# Substitutions in an antibody Fv designed against an acyl carrier protein

A conserved serine, which in acyl carrier proteins bears the phosphopantetheine arm, is the most distinctive residue of the site considered here. The target is an acyl carrier protein from Actinomycetes, and the binder is an antibody Fv.

Target sequence: MNTHDSSLGDGTGGGRPTAEEIQRFLAEHVSGMAGLPVGQVDVSAPIASFGIDSVHAIELVVTMEEWLGIPLPDNLPWSHPTIEMIAKELGTGEPPSEMSA

Starting design: VH: EVQLVQSGAEVKKPGESLKISCKGSGYTFTDYTIGWVRQMPGKGLEWMGIILRVGFVARYSPSFQGQVTISADKSITTAYLQWSSLKASDTAMYYCARIDTSRTRLRLYWGQGTLVTVSS VL: DIVMTQTPLSSPVTLGQPASISCRSSQSLLILYFGDALSWLQQRPGQPPRLLIYKASNRLSGVPDRFSGSGAGTDFTLKISRVEAEDVGVYYCMQTDVVLYTFGGGTKVEIK

Here is the predicted structure of the unmutated complex.
Amino acid sequence: MNTHDSSLGDGTGGGRPTAEEIQRFLAEHVSGMAGLPVGQVDVSAPIASFGIDSVHAIELVVTMEEWLGIPLPDNLPWSHPTIEMIAKELGTGEPPSEMSA
Amino acid sequence: EVQLVQSGAEVKKPGESLKISCKGSGYTFTDYTIGWVRQMPGKGLEWMGIILRVGFVARYSPSFQGQVTISADKSITTAYLQWSSLKASDTAMYYCARIDTSRTRLRLYWGQGTLVTVSS
Amino acid sequence: DIVMTQTPLSSPVTLGQPASISCRSSQSLLILYFGDALSWLQQRPGQPPRLLIYKASNRLSGVPDRFSGSGAGTDFTLKISRVEAEDVGVYYCMQTDVVLYTFGGGTKVEIK
């Protein structure tokens, strides 16, 4: 699930993920990096608060670039320090109002 | 046992190219990011850049961007640091380090160092 | 860019006496609910560096308890309660909060 979406190619312009899909993707990756169950990853908390250091933050950016198929700024986890903020910045459609996990 | 074994000392002239290596063993090479650290004679440690376990793409500290190339070959579990044209100011000890930040703790495993001497 | 400033530059110490090394960062390293993204390394003469302490105060396995780290935010201290001959070397603080790690300038501990 981590590197695939169900309906889209490699981040083509017509199929870019929604904010909800990005939130889910990031929560799953942060869960793995932090060693936490995905349901315990608070998308409104700073990513660094889960023990994600600067190297892991860059790894997260590269992971998103590969999934989305577009270049992303390396400073993204610092300019947008929560999963929720990143998903809102990059996603299409409305931010999720329900749990996406 | 985790080991990082670096290539041997180099004596070079300005303008020559050089590629030094860091071979990892005792772990799954593709699971960890490798960094390179410079120590000029009598000076402190400086992070030069890293080769990420994700995508195996390099990222550089600003002062090293465009000065060196960091790469890796997964098939022989080896990371590289490379200059296209050495300068006398590249004379230094170079260390590779495996970066382990799993479970919110930092661990570093270091190579033995490669001394590069660049002089006329 | 984050700047890490260490004092003193050199710390000559009589065997068995304490040593204290300060590190100041140009911005807070405190990460809410996690702790401070500050590590201490030792480099003995002729050897690669060795990580001693992470998260400001957490000793790695195999590091003697005479080494202790303290501080928070921008100000951190490494203490060696009783300096031994094997403690000679250069000590570095290192931030891990922002893009690529950054070392302090180093503090040389030597026996006088």

The serine is target S54, at the start of a helix. All structures and binding outcomes below are computational predictions, and none has been measured experimentally. Binder residues are labelled heavy or light and numbered sequentially along each chain. Each variant is made from, and compared with, the best design so far, called the working design. Initially this is the starting design, which the model cannot place reliably on the target.

## Light F34L

The light F34L variant's predicted affinity for the target decreases. The substitution exchanges an aromatic ring in CDR-L1 for a smaller aliphatic side chain. Neither version has a trustworthy placement, so contacts cannot explain the loss, and the starting design is retained.

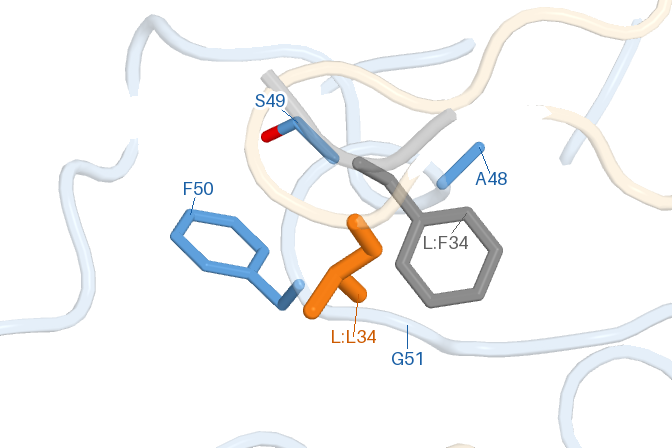
Light F34L near target A48, S49, F50 and G51, with the old side chain in gray, the new one in orange and target residues in blue. In every panel, a dashed line is a polar contact in that particular model; the text counts only contacts that most of the models share.

## Heavy V54K

Our model estimates that heavy V54K diminishes binding. A compact hydrophobic residue in CDR-H2 becomes long, flexible and positively charged. The complex remains too uncertain to assign partners to either residue, and valine stays.

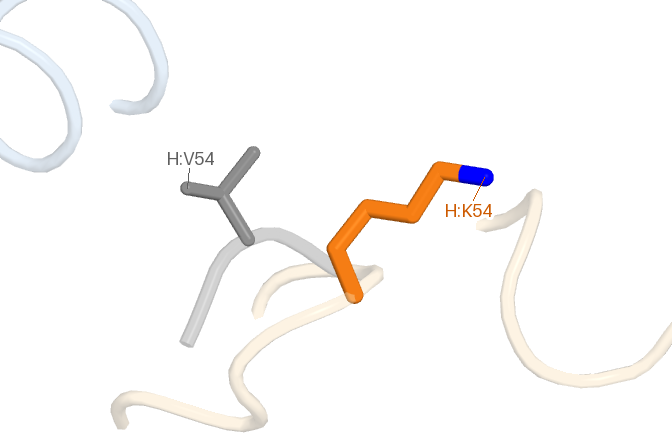
Heavy V54K, with the old binder laid onto the new pose and no target residue near enough to draw.

## Heavy T101R

With heavy T101R swapped in, the Fv is predicted to be a weaker binder. Arginine replaces a short hydroxyl-bearing side chain in CDR-H3. Although the target is acidic, the added positive charge yields no well-defined binding mode, and the substitution is dropped.

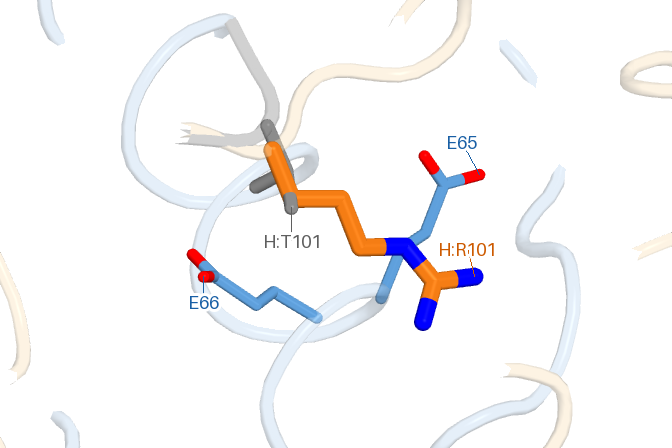
Heavy T101R near target E65 and E66, with the old binder laid onto the new pose.

## Heavy I99Y

The heavy I99Y variant seems, in the model, to bind less strongly than the working design. It introduces a bulky phenol ring into CDR-H3. With the docking still unresolved, the cause is unknown, and isoleucine is kept.

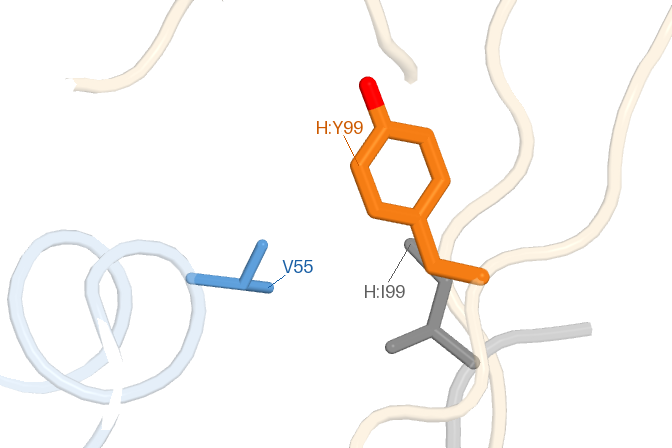
Heavy I99Y beside target V55.

## Heavy G55A

Benchmarked against the working design, the heavy G55A variant ranks higher for predicted binding. The Fv now takes a definite position, with the new CDR-H2 alanine resting against E66 on the target helix. Alanine adds a methyl group and restricts a backbone that glycine leaves flexible, so the gain may reflect direct packing, a better-ordered loop or both. This variant becomes the working design.

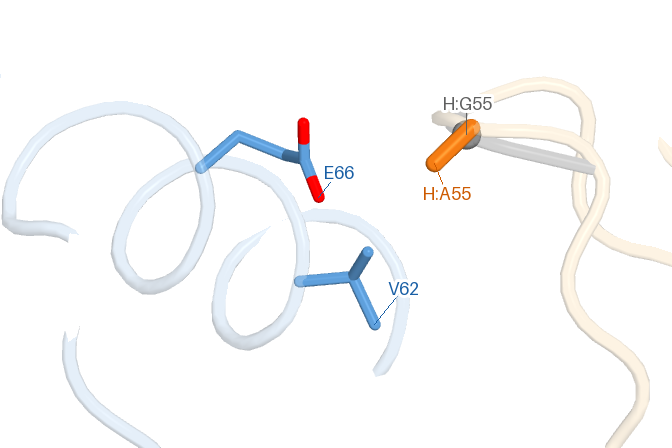
Heavy G55A beside target V62 and E66.

## Heavy V57S, light L32E and light F34L

With heavy V57S, light L32E and light F34L together, predicted affinity increases. In CDR-H2, heavy S57 lies against target V62 as the valine did. In CDR-L1, light L32 loses its contact with target P46, and the glutamate replacing it only grazes A48. Light F34 lay against target S49 and G51, whereas leucine meets A48, G51 and D53.

The interface also shifts elsewhere. Heavy T101 gains a hydrogen bond to target D53, and light V99 settles against target S54 and V55. Heavy T33 and I50 cease packing against target V55, as does heavy L52 against target E59.

All three substitutions are carried forward, and none can be credited individually. Light F34L was unfavorable alone in the starting design, so either its effect depends on context or its companions outweigh it.

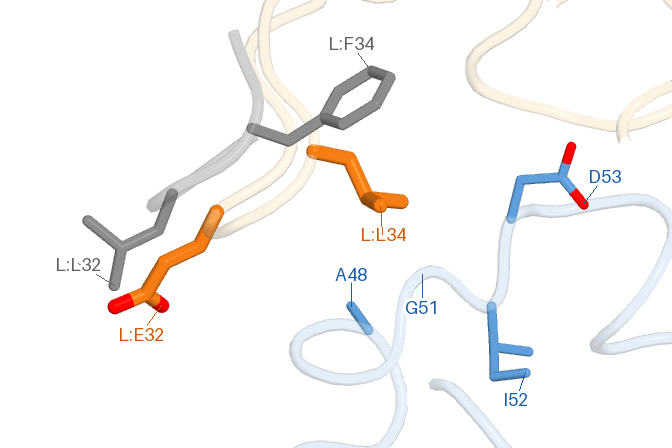
Light F34L and L32E near target A48, G51, I52 and D53, with the old binder laid onto the new pose.

## Heavy A55G, light Y33P and light D97L

Our model estimates that combining heavy A55G, light Y33P and light D97L greatly diminishes binding. Without its methyl group, heavy position 55 only brushes target V62 and E66. The light Y33 ring covered target P46, A48 and S49, of which proline keeps S49 alone. In CDR-L3, light L97 skims target S54, as aspartate did, and also W78.

Among other shifts, the heavy T101 hydrogen bond moves from target D53 to H56. Lost packing on both chains plausibly contributes, but the effects are not separable. The working design is unchanged.

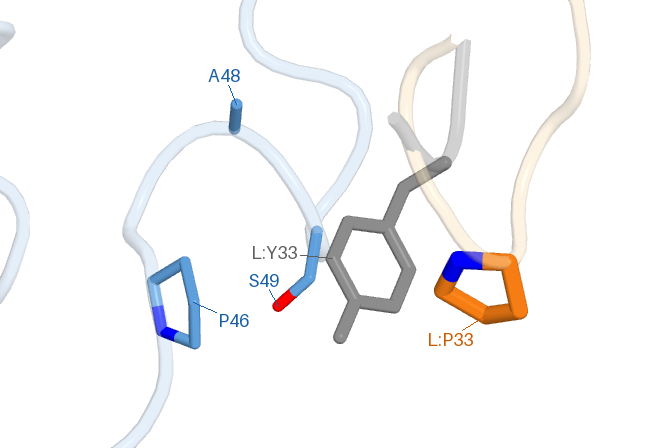
Light Y33P beside target P46, A48 and S49.

## Heavy T33H, heavy R53H and light V99Y

Swapping in heavy T33H, heavy R53H and light V99Y leaves a much weaker predicted binder, which can no longer be placed with confidence. In the working design, heavy T33 in CDR-H1 lightly touches target V55 and E59, heavy R53 in CDR-H2 forms a salt bridge with target E59, and light V99 in CDR-L3 fits against target S54, V55 and I58. Histidine is a poor substitute for arginine's reach and charge, and the rings at the other positions may crowd the helix. None of the three is kept.

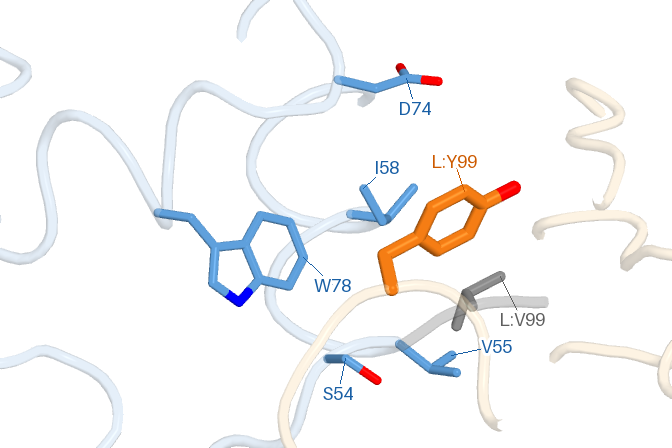
Light V99Y among target S54, V55, I58, D74 and W78.

## Heavy V54W

In the prediction, the heavy V54W variant appears to bind far less strongly than the working design. Valine sits against target E59 and V62, while tryptophan finds no stable contact. Heavy A55 also loses its packing with target E66, and heavy R59 with target D74, and new contacts elsewhere do not compensate. Together with the earlier lysine result, this suggests that the position suits a compact hydrophobic residue. Valine stays.

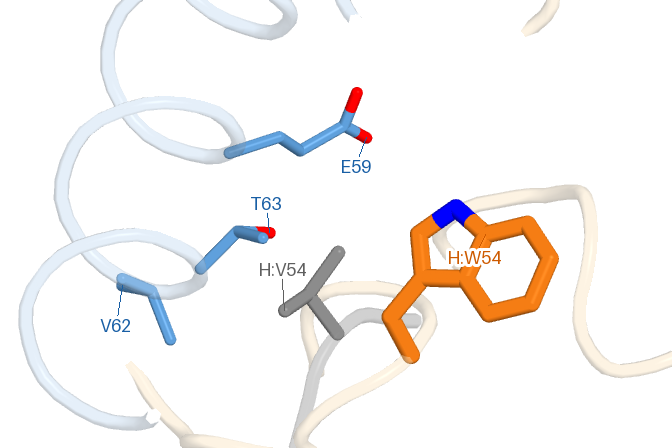
Heavy V54W near target E59, V62 and T63.

## Heavy R53N

Compared with the working design, the heavy R53N variant ranks lower for predicted binding. Arginine both lies against target E59 and pairs with its charge, whereas the short, neutral asparagine scarcely reaches it. Heavy V54 gains contact with target T63, apparently too little to replace the salt bridge, and arginine is retained.

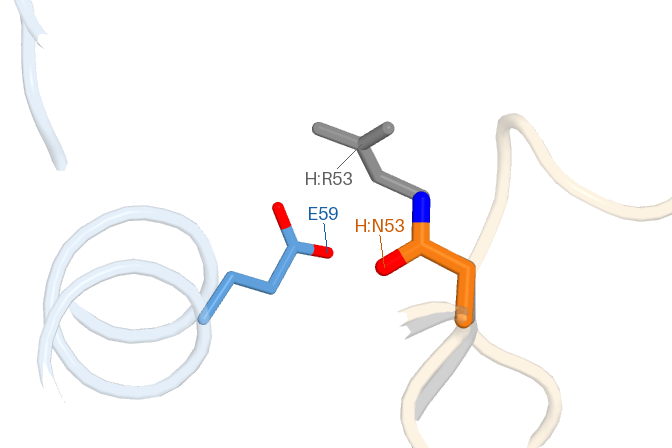
Heavy R53N beside target E59.

## Heavy A55R, heavy T101N and light Y33V

For the variant carrying heavy A55R, heavy T101N and light Y33V, computed affinity falls sharply. Heavy R55 contacts target V62 as well as E66, and heavy N101 preserves the hydrogen bond and packing with target D53. Light V33 keeps target S49 but loses P46 and A48. Nearby, heavy R103 gains target G51, and light L34 loses target D53.

The missing tyrosine ring is the most visible loss, but this combination cannot establish it as the cause. The variant is set aside.

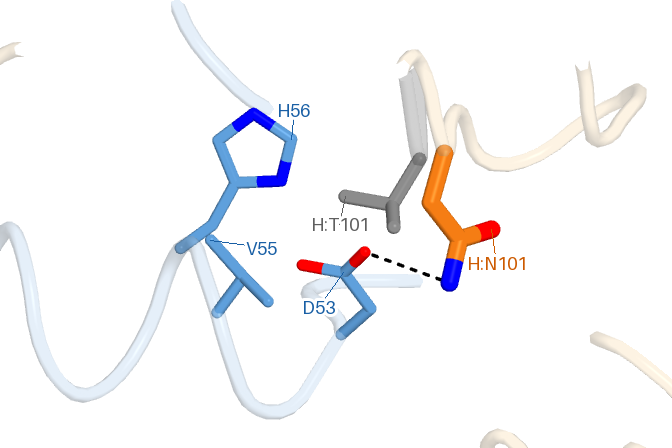
Heavy T101N, within the triple substitution, near target D53, V55 and H56.

## Heavy S102L

Our model estimates that heavy S102L severely weakens binding. This CDR-H3 serine has only a glancing contact with target H56, yet with leucine the complex loses its defined arrangement. The position may lack room for a larger side chain, or the hydroxyl may support the loop's shape. Serine is kept.

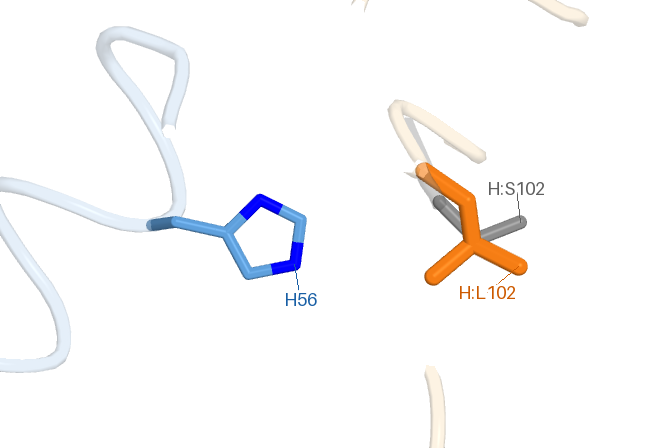
Heavy S102L beside target H56.

## Light D97L

With light D97L swapped in alone, the Fv ends up a weaker binder in the model. Aspartate and leucine both make marginal contact with target S54, and leucine also brushes W78, while light L34 loses its packing against target D53. Leucine seems to give up a polar group without burying much surface in return. It is not retained, and it may account for part of the earlier loss alongside heavy A55G and light Y33P.

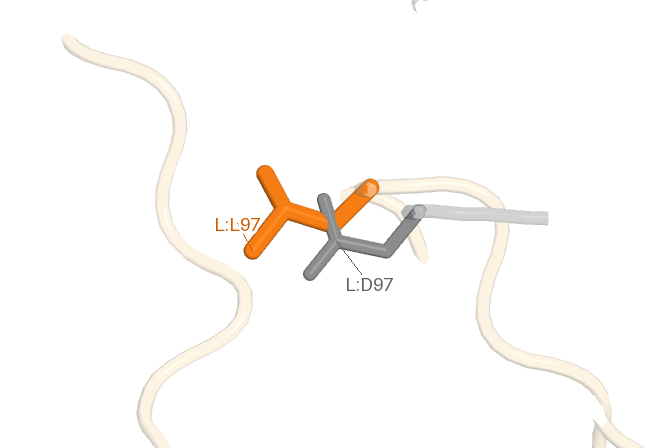
Light D97L, with no target residue near enough to draw.

## Heavy T101N

The heavy T101N variant seems, by prediction, to bind much less strongly than the working design. The contacts do not explain so large a drop. Both residues hydrogen-bond to and lie against target D53, and although light L34 loses target A48, light D97 and V99 gain backbone hydrogen bonds to target S54.

Threonine's small, branched shape may matter, since both asparagine and arginine lack it. It stays, and the result suggests that heavy T101N could suffice to explain the decline seen when it accompanied heavy A55R and light Y33V.

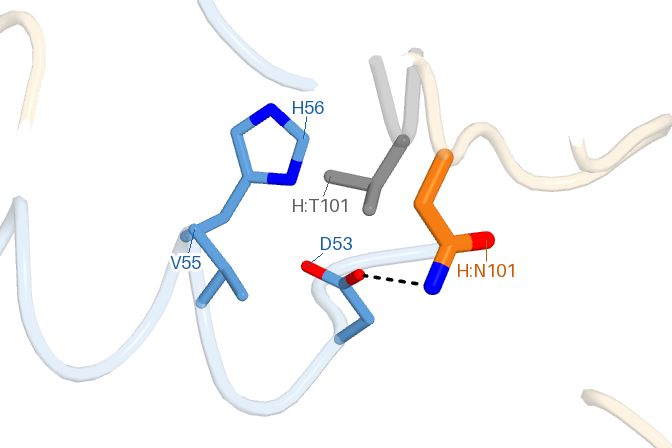
Heavy T101N alone, near target D53, V55 and H56.

## Heavy R53F

Set against the working design, the heavy R53F variant ranks lower for modelled binding. Phenylalanine maintains packing with target E59 but cannot form the salt bridge, and light V99 loses contact with target I58. Since both a small polar and a large aromatic replacement fare worse, charge is probably what favors arginine, which remains in place.

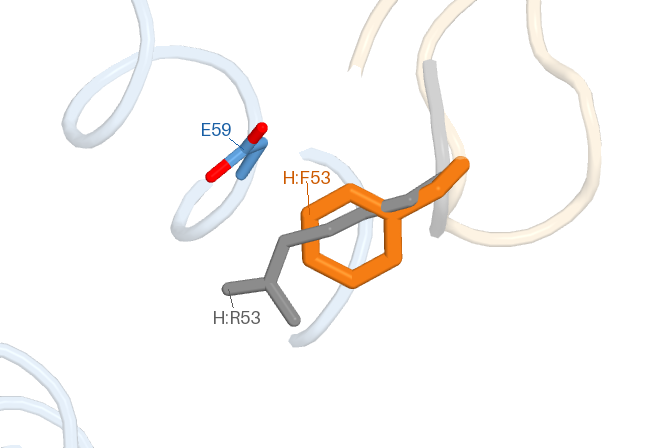
Heavy R53F beside target E59.

## Light A37L

The light A37L variant's predicted affinity for the target increases. Neither alanine nor leucine at this CDR-L1 position makes a persistent target contact, but light V99 gains a backbone hydrogen bond to target S54. Leucine may fill space within the Fv and steady the neighboring loops. That hydrogen bond also appears with heavy T101N, however, so it does not itself guarantee a gain. This variant becomes the working design.

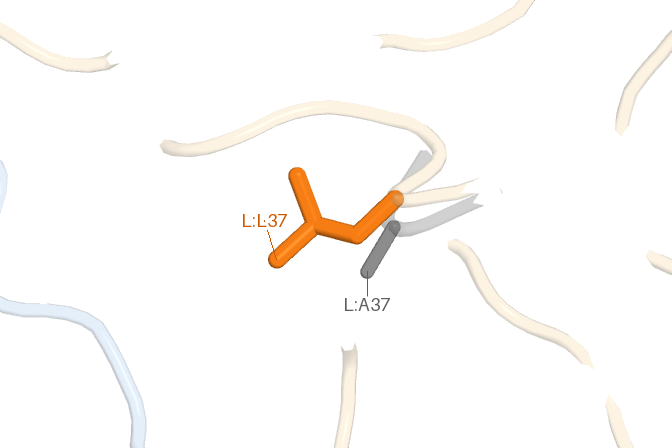
Light A37L, with no target residue near enough to draw.

## Heavy A55K, heavy R59A and light D97M

Our model estimates that heavy A55K, heavy R59A and light D97M together greatly reduce binding. Heavy K55 still lies against target E66, but forms no salt bridge. Shortening heavy R59 in CDR-H2 removes its packing and salt bridge with target D74. Light M97 loses the backbone hydrogen bond to target S54 and only skirts S54 and W78. The lost polar interactions offer a plausible explanation, though no substitution is isolated, and none is adopted.

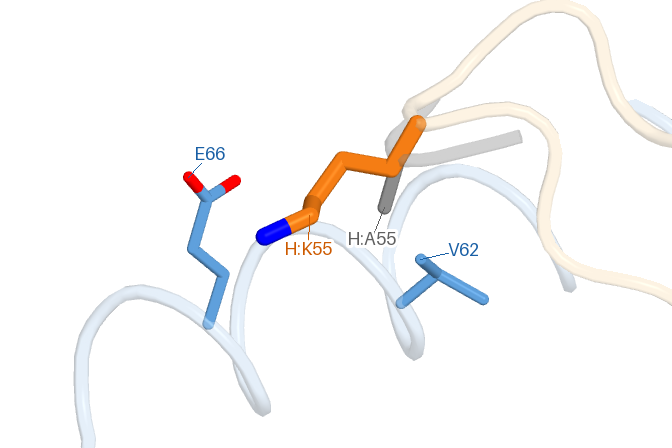
Heavy A55K beside target V62 and E66.

## The resulting design and the target's preferences

The best design overall carries heavy G55A and V57S with light L32E, F34L and A37L. It ranks far above the start for predicted binding, and its interface is modelled with confidence.

Final design: VH: EVQLVQSGAEVKKPGESLKISCKGSGYTFTDYTIGWVRQMPGKGLEWMGIILRVAFSARYSPSFQGQVTISADKSITTAYLQWSSLKASDTAMYYCARIDTSRTRLRLYWGQGTLVTVSS VL: DIVMTQTPLSSPVTLGQPASISCRSSQSLLIEYLGDLLSWLQQRPGQPPRLLIYKASNRLSGVPDRFSGSGAGTDFTLKISRVEAEDVGVYYCMQTDVVLYTFGGGTKVEIK

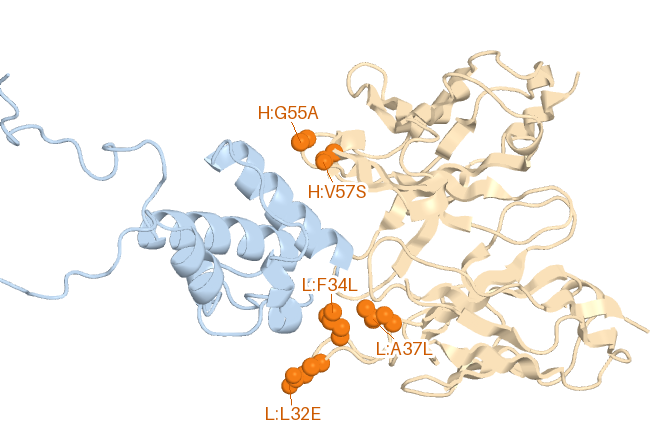
The whole final complex, with the target in pale blue, the binder in pale orange and side chains that differ from the start as orange spheres.

The predictions favor a heavy chain that meets the target's acidic residues with well-placed partners. Arginines at heavy 53 and 59 form salt bridges with target E59 and D74, respectively, although only the former is tested alone. Threonines at heavy 33 and 101 hydrogen-bond to target E59 and D53. Small side chains at heavy V54, A55 and S57 fit along the helix face formed by target E59, V62 and E66.

On the light chain, the predictions favor aromatic and aliphatic packing. Light Y33 and L34 cover the target stretch from P46 to D53, light V99 meets target S54, V55 and I58, and light Y101 adds contact with target V55. Light D97 and V99 make backbone hydrogen bonds to target S54, while leucine at light 37 appears to help indirectly.

The predictions disfavor bulky residues at heavy 54 and 102, loss of charge at heavy 53 and leucine at light 97. They also disfavor asparagine at heavy 101, where preserving the hydrogen bond is not enough to preserve the expected affinity.